# Antibody mutations against a Brassica replication protein A OB fold

The target is the first OB fold domain-containing protein of the replication protein A 70 kDa DNA-binding subunit B/D type, from Brassica.

Target sequence: MAISRVFFSDLKTGKCSSVVEARLLRYWEARNVKRGWELMWVDMLLVDVNATMMQATISAHRVPRYQERLTAGAMYSMADFDVARCAQNFRLCDSSLMIRFNESTSFDEIDDRSLRCLRKHSGSVTSRS

Starting antibody Fv, numbered sequentially along each chain: VH: EVKLQESGPSLVKPSQTLSLTCSVTGDSITRGYWSWIRQFPGNRLEYMGFVFRGGYTIYNPSLKSRISITRDTSKNQYYLDLNSVTTEDTAVYYCANEELEYWGQGTTVTVSS VL: DIELTQSPATLSVTPGNSVSISCRASQSVTLGSGQPMLFWYQQKSHESPRLLIKYAMMLESGIPSRFSGSGSGTDFTLSINSVETEDLAVYFCQQGLGILYTFGGGTKLEIK

Predicted structure:
């Protein structure tokens, strides 16, 4: 069977088994200041080949599985994730949707040569590693 | 300890290209973001843009197509080119790391006839 | 762009007294977790900016405890308790939520 590859603009709420290829622009640790800076999740900002941005989260208990592989600027192939509505006060980009990693989510670095490189991208980004 | 050092000409004529180098020691420019920031007379700071893994760049839209940030990973250096400069580009230019925790010393560039 | 407005533009203070500097953002710079992406810098004459405070309230290593930060959402404050003569500088806030960082216009602290 051919692997189904989609763009961020194709995503709909629910489970997604299709492959998205995207560049990790930034990621940061979201911490609860009222609970001693307890790690809540890792937020990520991604951009696909069409320059569409999408945010994603990895809940704190899943972070150890991925943290050694999170590299700002790297290209990734990702699949098997949940797509949900993103509340306006949690949005990091223009999309009304967000990706949530689940227990089945694949997130594997790929060579830039296998994707058309995204050109310069203007806008607002936070970066913490 | 990460150290950054700017270098390049201090005087540039209007309409020419401003070209600066940032030399980095103590970290590899293949990781994270590497930024250019400038400070105008009167202290206002402007984040100009950055380069990160794969040579991907994001630029301040106020600079549009005038700005180019490139790198040479073999020298652990990254570069700023700002085209078609005017006297309004007179500023102190800084390079800085991703978290803006480490800044270079800054280099003053005057754009004047 | 997220605009940061600092006030006052200039402060004069006698050593030993305390001061506060305000930074207001045009929109929230706080993550959904409650973590503010707001940073404070000190810049002495002829020097590059020096990071003082991360995440609105977390003091950077090596920074004297007389510096403190507070605030959330759009309104933030840098406080210096018992100002010392070496605190003569320009102070900047910076937001780190956007793809491109922005800075406040600066507050010049003068010592009487």
């Amino acid at each position: 069977m051919a692997i189904s590859r989609v763009f961020f603009s194709d995503l709909k709420t629910g489970k997604c088994s299709s492959v998205v290829e995207a560049r990790l622009l930034r990621y940061w640790e979201a911490r609860n200041v009222k609970r001693g800076w307890e790690l809540m999740w890792v937020d990520m900002l991604l951009v696909d080949v069409n320059a569409t941005m999408m945010q994603a989260t990895i809940s704190a208990h899943r972070v150890p599985r991925y943290q050694e592989r999170l590299t700002a600027g790297a290209m990734y192939s990702m699949a098997d994730f949940d797509v949900a509505r993103c509340a306006q006060n949690f949005r990091l980009c223009d999309s009304s949707l967000m990706i949530r990693f689940n227990e089945s989510t694949s997130f594997d670095e790929i060579d830039d040569r296998s994707l058309r490189c995204l050109r310069k991208h203007s806008g607002s980004v936070t970066s913490r590693s | 300890e990460v150290k950054l050092q700017e270098s390049g000409p201090s005087l540039v004529k209007p309409s020419q290209t401003l070209s600066l180098t940032c030399s980095v020691t103590g970290d590899s420019i293949t990781r994270g973001y590497w930024s250019w920031i400038r400070q105008f007379p009167g202290n206002r700071l402007e984040y100009m843009g950055f380069v990160f893994r794969g040579g991907y760049t994001i630029y301040n839209p106020s600079l549009k197509s005038r700005i180019s940030i490139t790198r040479d990973t073999s020298k652990n250096q990254y570069y700023l080119d700002l085209n078609s400069v005017t006297t309004e580009d007179t500023a102190v230019y800084y390079c800085a790391n991703e978290e803006l925790e480490y800044w270079g010393q800054g280099t003053t560039v005057t754009v004047s006839s | 762009d997220i605009e940061l407005t600092q006030s006052p533009a200039t402060l004069s203070v006698t050593p030993g007294n305390s001061v506060s500097i305000s930074c207001r953002a045009s929109q929230s710079v706080t993550l959904g977790s409650g973590q503010p992406m707001l940073f404070w810098y000190q810049q002495k004459s002829h020097e590059s900016p020096r990071l003082l405070i991360k995440y609105a309230m977390m003091l950077e290593s090596g920074i004297p405890s007389r510096f403190s930060g507070s605030g959330s959402g759009t309104d933030f404050t840098l406080s210096i308790n018992s100002v010392e003569t070496e605190d003569l500088a320009v102070y900047f806030c910076q937001q780190g939520l956007g793809i491109l960082y922005t800075f406040g216009g600066g507050t010049k602290l003068e010592i009487k």

All structures and binding outcomes here are computed predictions, not measurements.

## Heavy Y to L at position 33, light Q to T at position 35

With these mutations in CDR-H1 and CDR-L1, predicted binding is stronger than for the starting design. Heavy Y33 hydrogen bonds to the backbone of target L25 and R26, while leucine only packs against target A72. Light T35 keeps glutamine's bond to the target R31 backbone but loses the one to E29. A new backbone bond from light G96 to target W28 may compensate, though neither mutation can be credited alone. This candidate becomes the baseline.

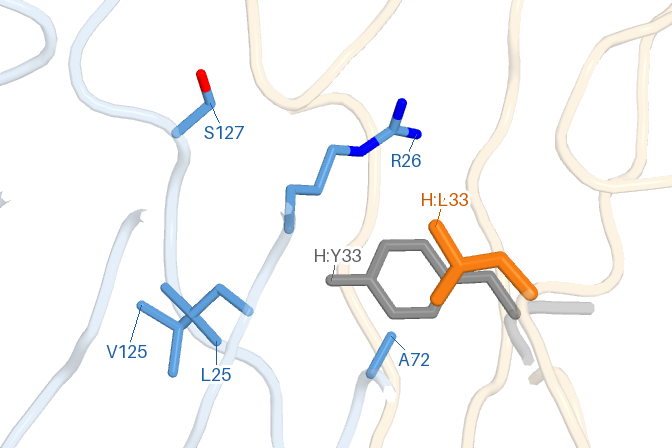
Heavy Y to L at position 33 near target L25, R26 and A72, with the old side chain gray, the new one orange and target residues blue. In every panel, a dashed line is a polar contact in that particular model; some don't hold up in repeat predictions, and the text doesn't count them.

## Light G to K at position 96

This single CDR-L3 mutation makes predicted binding stronger, and it is carried forward. Both residues make the same backbone hydrogen bond to target W28, so the contacts don't explain the gain. Replacing a flexible glycine may help the loop hold its shape.

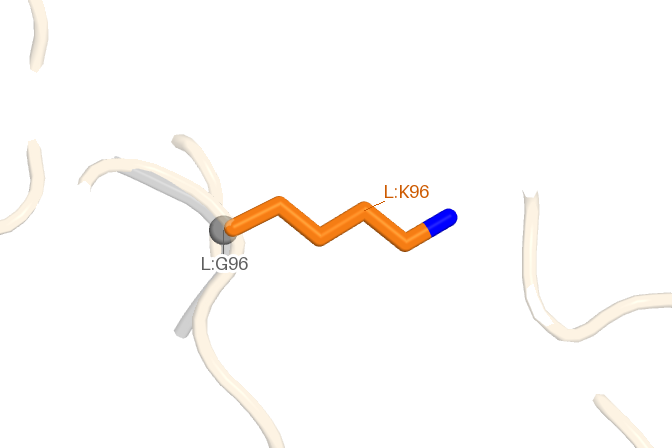
Light G to K at position 96, with no target residue close enough to draw.

## Heavy Y to L at position 59, light L to V at position 100

Predicted binding is weaker for this CDR-H2 and CDR-L3 pair, so the baseline stays. Heavy Y59 rests against target S124, a contact the shorter leucine doesn't maintain. Light position 100 has no stable partner either way, making the lost tyrosine the more visible suspect.

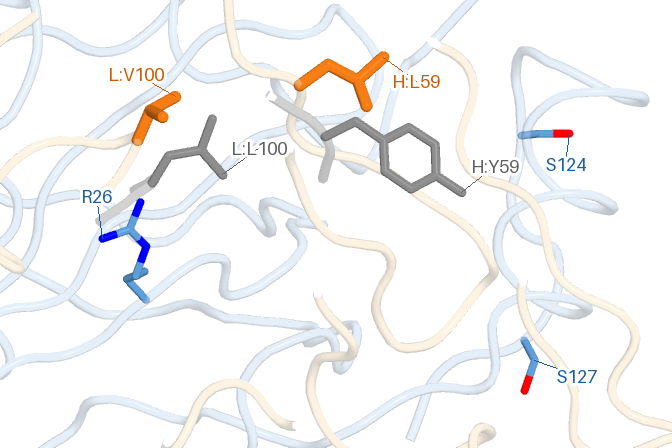
Heavy Y to L at position 59 and light L to V at position 100, with target R26, S124 and S127.

## Heavy R to V at position 53, light L to Y at position 100

Here predicted binding is essentially unchanged, and the baseline is kept. In CDR-H2, heavy V53 still packs against target G73 and A74 but cannot form arginine's salt bridge to E109. Heavy R31 takes over that bridge and also hydrogen bonds to target T71, which plausibly covers the loss. Light Y100 only grazes target R26.

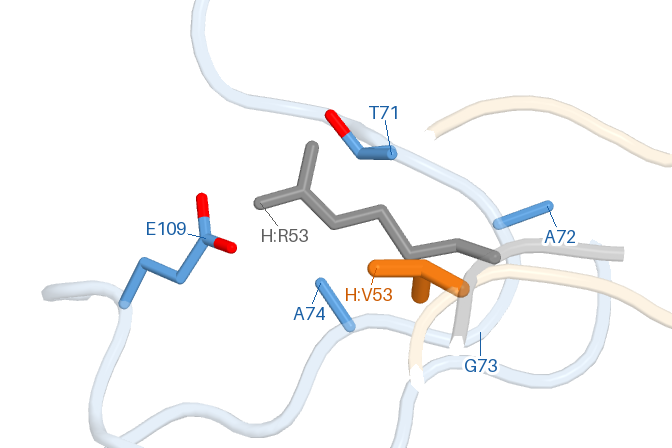
Heavy R to V at position 53, with target T71, A72, G73, A74 and E109.

## Light L to P at position 31, light Y to N at position 101

Predicted binding becomes much weaker, and the candidate is dropped. In the baseline, light L31 of CDR-L1 lies against target W28, and light Y101 of CDR-L3 both packs and hydrogen bonds with target R26. The candidate has no reliable pose. Proline could distort its loop, and asparagine lacks tyrosine's ring and reach, so either might be responsible.

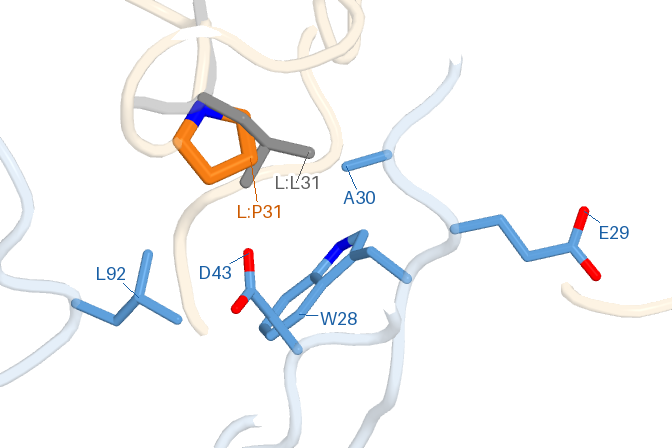
Light L to P at position 31, with target W28, E29, A30, D43 and L92.

## Heavy L to Y at position 33 and R to Y at position 53, light S to K at position 33 and T to M at position 35

Together, these mutations leave predicted binding far weaker, and none is kept. The complex can't be modelled with confidence, so only the old contacts offer clues. Heavy R53 pairs with target E109, the small light S33 fits against target A30 and W41, and light T35 bonds to the target R31 backbone. Losing polar groups or adding bulk could upset these. Heavy Y33, replacing a leucine that touches target R26, merely restores the starting residue.

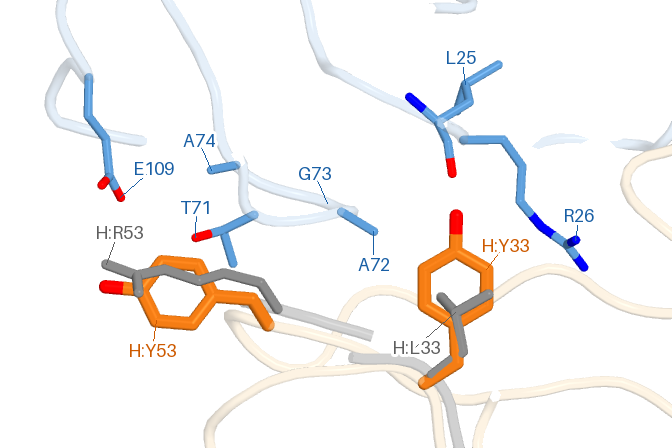
Heavy R to Y at position 53 and L to Y at position 33, laid onto the baseline pose, with target L25, R26, A72 and E109.

## Heavy T to Y at position 57, light L to T at position 100

The result is weaker predicted binding, so the baseline holds. Heavy T57 in CDR-H2 brushes target S124 and V125, while the larger tyrosine finds no lasting contact. Light T100 gains only a faint touch on target G123. These small differences don't clearly account for the decline.

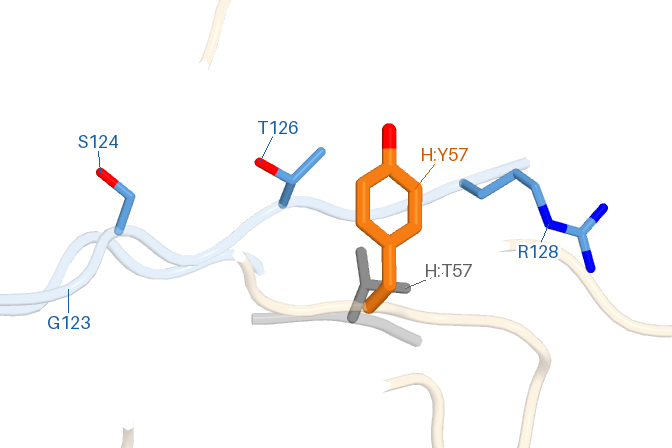
Heavy T to Y at position 57, with target G123, S124, T126 and R128.

## Heavy F to Y at position 52, light I to V at position 99

These conservative mutations give stronger predicted binding and form the new baseline. In CDR-H2, heavy Y52 keeps the ring against target A72 and G73, trades packing on R23 for L25, and hydrogen bonds to the L25 backbone. Phenylalanine has no hydroxyl for such a bond, so it is an attractive explanation, though not an isolated one.

In CDR-L3, light V99 keeps its backbone bond to target R26 and packs on L25 instead of L45 and M53. Heavy F50 gains contact with target R26, while heavy R53 leaves G73 and A74.

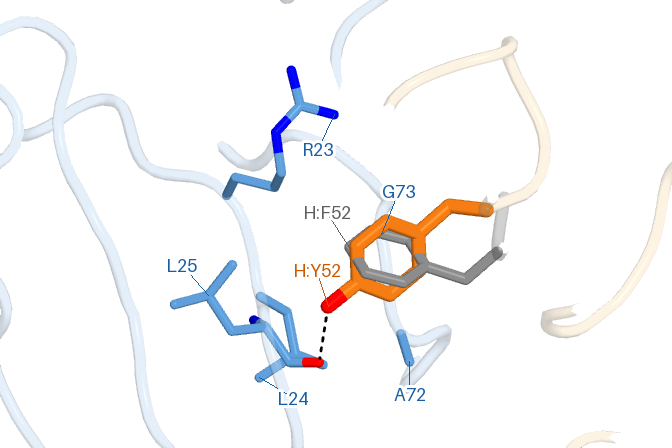
Heavy F to Y at position 52, with target R23, L24, L25, A72 and G73.

## Light K to D at position 96, light V to L at position 99

With both CDR-L3 mutations, predicted binding is weaker, and the baseline is retained. Light D96 adds a salt bridge and a backbone bond to target R26, which sounds favorable. However, the pose shifts, light Y101 loses its hydrogen bond to that arginine, and heavy F50 no longer packs on it. Light L99 touches target R26 but gives up valine's backbone bond and L25 contact. A new charge pair apparently need not pay for the rearrangement around it.

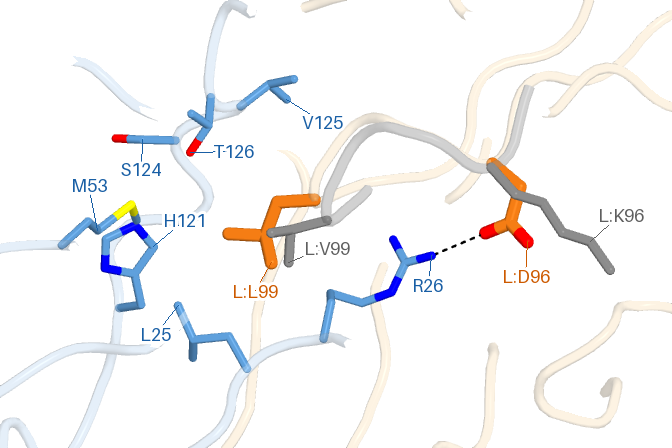
Light V to L at position 99 and K to D at position 96, with target L25, R26, M53 and V125.

## Heavy L to Y at position 33, light T to Q at position 35, L to I at position 97 and V to L at position 99

Predicted binding comes out stronger, and the whole set is carried forward. The first two mutations restore starting residues. Heavy Y33 hydrogen bonds to target R26 and packs on A72, where leucine only skims R26. Light Q35 keeps the target R31 backbone bond, and its longer side chain also packs against R31 and W37.

Light I97 firms up a marginal contact with target L92, and light L99 preserves valine's contacts. Light G98 gains a backbone bond to target R26 as light Y101 loses its own bond there. The credit can't be divided, but leucine at light 99 evidently can work with K96 in place.

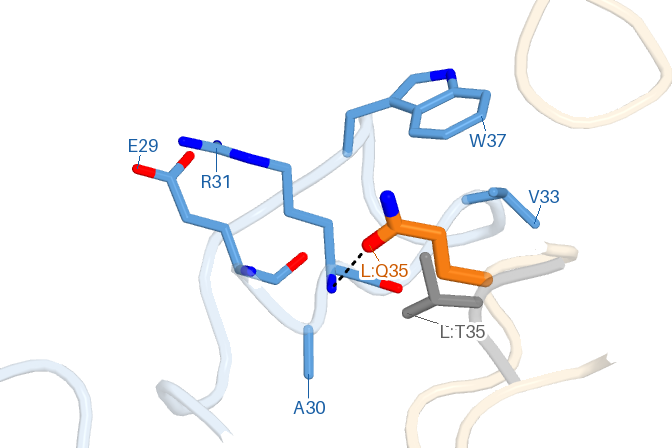
Light T to Q at position 35, with target E29, A30, R31, V33 and W37.

## Heavy F to W at position 50, light G to R at position 34

This pair makes predicted binding stronger and becomes the baseline. In CDR-L1, light G34 hardly reaches the target. Arginine lays its long side chain against target A30, W41 and L92, forms a salt bridge with D43, and hydrogen bonds to the F90 backbone.

The pose shifts, adding a backbone bond between light G32 and target N89 and bringing heavy Y56 and I58 onto target L25. Heavy Y33 loses its contacts with target R26 and A72. Heavy W50, like phenylalanine, only grazes target R26, so the arginine is the likelier contributor, although it isn't tested alone.

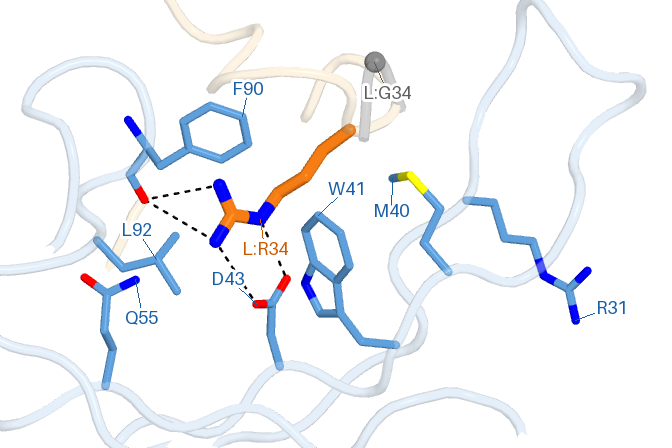
Light G to R at position 34, with target W41, D43, F90 and L92.

## Heavy R to L at position 53, light P to Y at position 36

Predicted binding is much weaker this time, and neither mutation is kept. Heavy L53 gives up the target E109 salt bridge for faint contacts with T71, A72 and G73. Unlike the earlier valine candidate, no replacement bridge appears.

Light P36 is only just in contact with target V33, and tyrosine finds no partner. Yet the pose moves, light G32 loses target N89, and light R34 leaves target A30 and W41. The proline may be holding CDR-L1 in shape.

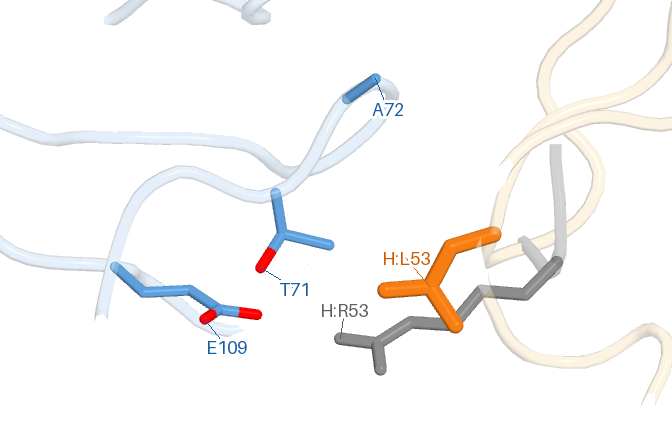
Heavy R to L at position 53, with target T71, A72 and E109.

## Light L to R at position 99

On its own, this mutation makes predicted binding far weaker, so leucine stays. Light L99 sits among target L25, R26, L45 and M53. Arginine retains only M53, and the pose shifts. A positive charge probably suits neither this mostly hydrophobic patch nor the neighboring target R26.

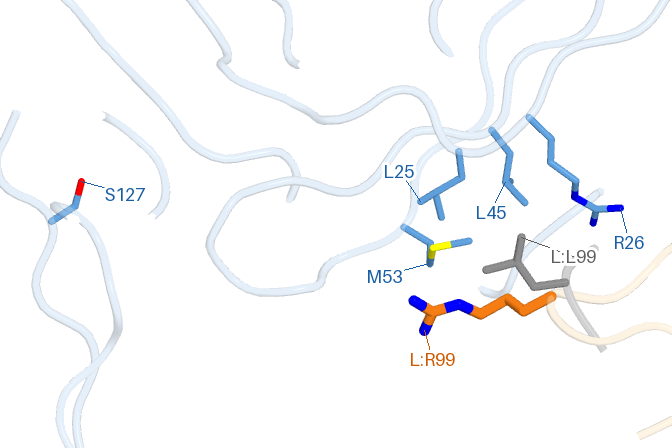
Light L to R at position 99, with target L25, R26, L45 and M53.

## Light P to E at position 36, light L to F at position 99

The baseline stays, because predicted binding is weaker. Light F99 keeps leucine's packing partners and adds a backbone bond to target R26, so the ring seems to fit. Light E36 makes no stable contact, and as the pose shifts, light G32 again loses target N89 and light R34 leaves target A30 and W41. Seeing the same losses with both replacements supports a structural role for the proline.

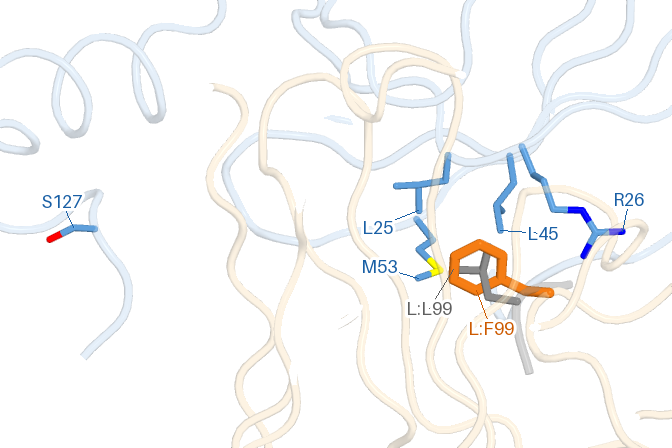
Light L to F at position 99, with target L25, R26, L45 and M53.

## Light L to N at position 31, light L to V at position 99

Much weaker predicted binding follows, with no dependable pose, and the candidate is set aside. Light L31 loosely borders the target loop from N89 to L92, where polar asparagine may be a poor substitute. Valine at light 99 works in an earlier baseline but may be too short to cover target L45 and M53. Their effects can't be separated.

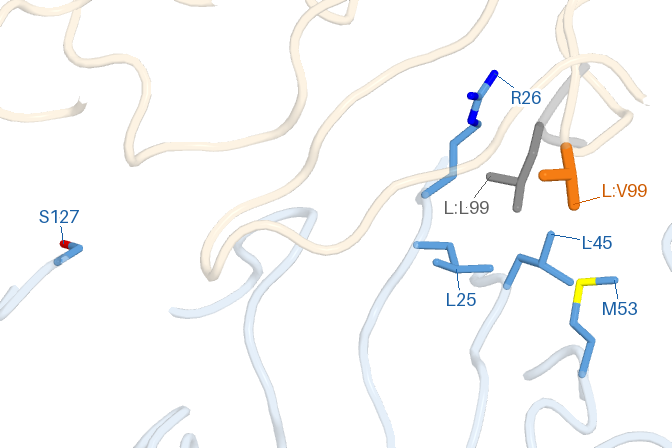
Light L to V at position 99, with target L25, R26, L45 and M53.

## Light S to I at position 33, light L to H at position 100

Predicted binding stays about the same, as does the baseline. Light I33 extends serine's packing on target M40 to W41 and F90, while light position 100 remains without a partner. The extra hydrophobic contact brings no evident net benefit.

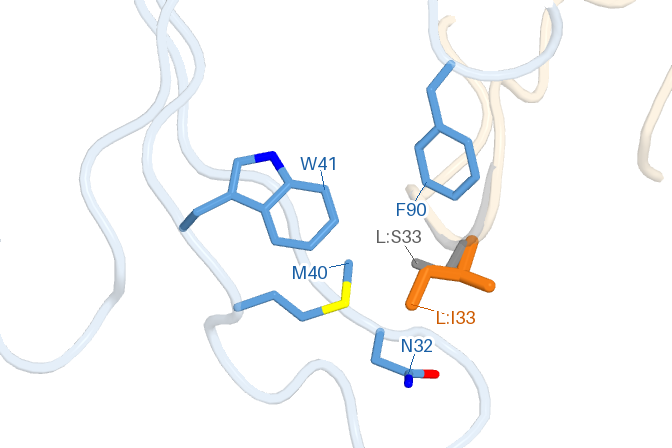
Light S to I at position 33, with target N32, M40, W41 and F90.

## Light L to F at position 31, light Y to L at position 55

For this candidate, predicted binding is far weaker, and it is not adopted. Light F31 packs more firmly against target F90 and L92, but the pose shifts and light R34 loses its hold on those same residues. The ring may be competing with the arginine for space. In CDR-L2, light L55 still touches target W37, though without tyrosine's aromatic face, which could also matter.

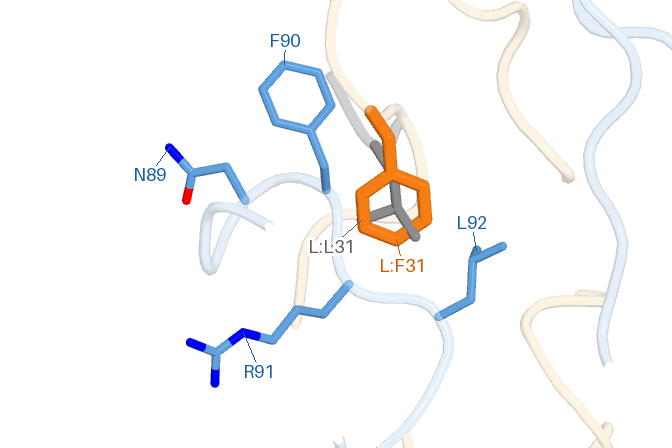
Light L to F at position 31, with target N89, F90, R91 and L92.

## The best design

The best design overall is the baseline that introduces heavy W50 and light R34: VH: EVKLQESGPSLVKPSQTLSLTCSVTGDSITRGYWSWIRQFPGNRLEYMGWVYRGGYTIYNPSLKSRISITRDTSKNQYYLDLNSVTTEDTAVYYCANEELEYWGQGTTVTVSS VL: DIELTQSPATLSVTPGNSVSISCRASQSVTLGSRQPMLFWYQQKSHESPRLLIKYAMMLESGIPSRFSGSGSGTDFTLSINSVETEDLAVYFCQQKIGLLYTFGGGTKLEIK

Its predicted binding is much stronger than the starting design's, and its interface is modelled with confidence. It differs from the start by heavy W50 and Y52 and light R34, K96, I97 and L99.

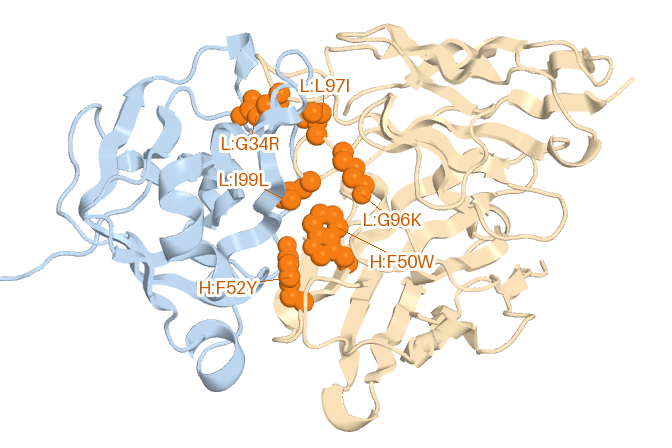
The whole final complex, with the target pale blue, the binder pale orange and side chains that differ from the start as orange spheres.

## What this target wants from a binder

Around target L25 and R26, the predictions favor hydrophobic packing combined with hydrogen bonds. Heavy Y52, Y56 and I58 cover L25, with Y52 also bonding to its backbone. Light Y101 and the backbone at light 96 and 98 hold R26. Light 99 needs a hydrophobic side chain such as leucine against target L45 and M53.

They also favor arginines facing the acidic residues: light R34 at target D43 and heavy R53 at target E109. Light Q35 bonds to the target backbone at E29 and R31, and joins light Y55, M57 and M58 around target W37.

The clearest thing to avoid is arginine at light 99. Replacing light L31 or P36 also looks risky despite their faint contacts, although those mutations always come paired with others. Light 100 offers little to gain, and added contacts are a poor trade when they come with light R34 being dislodged.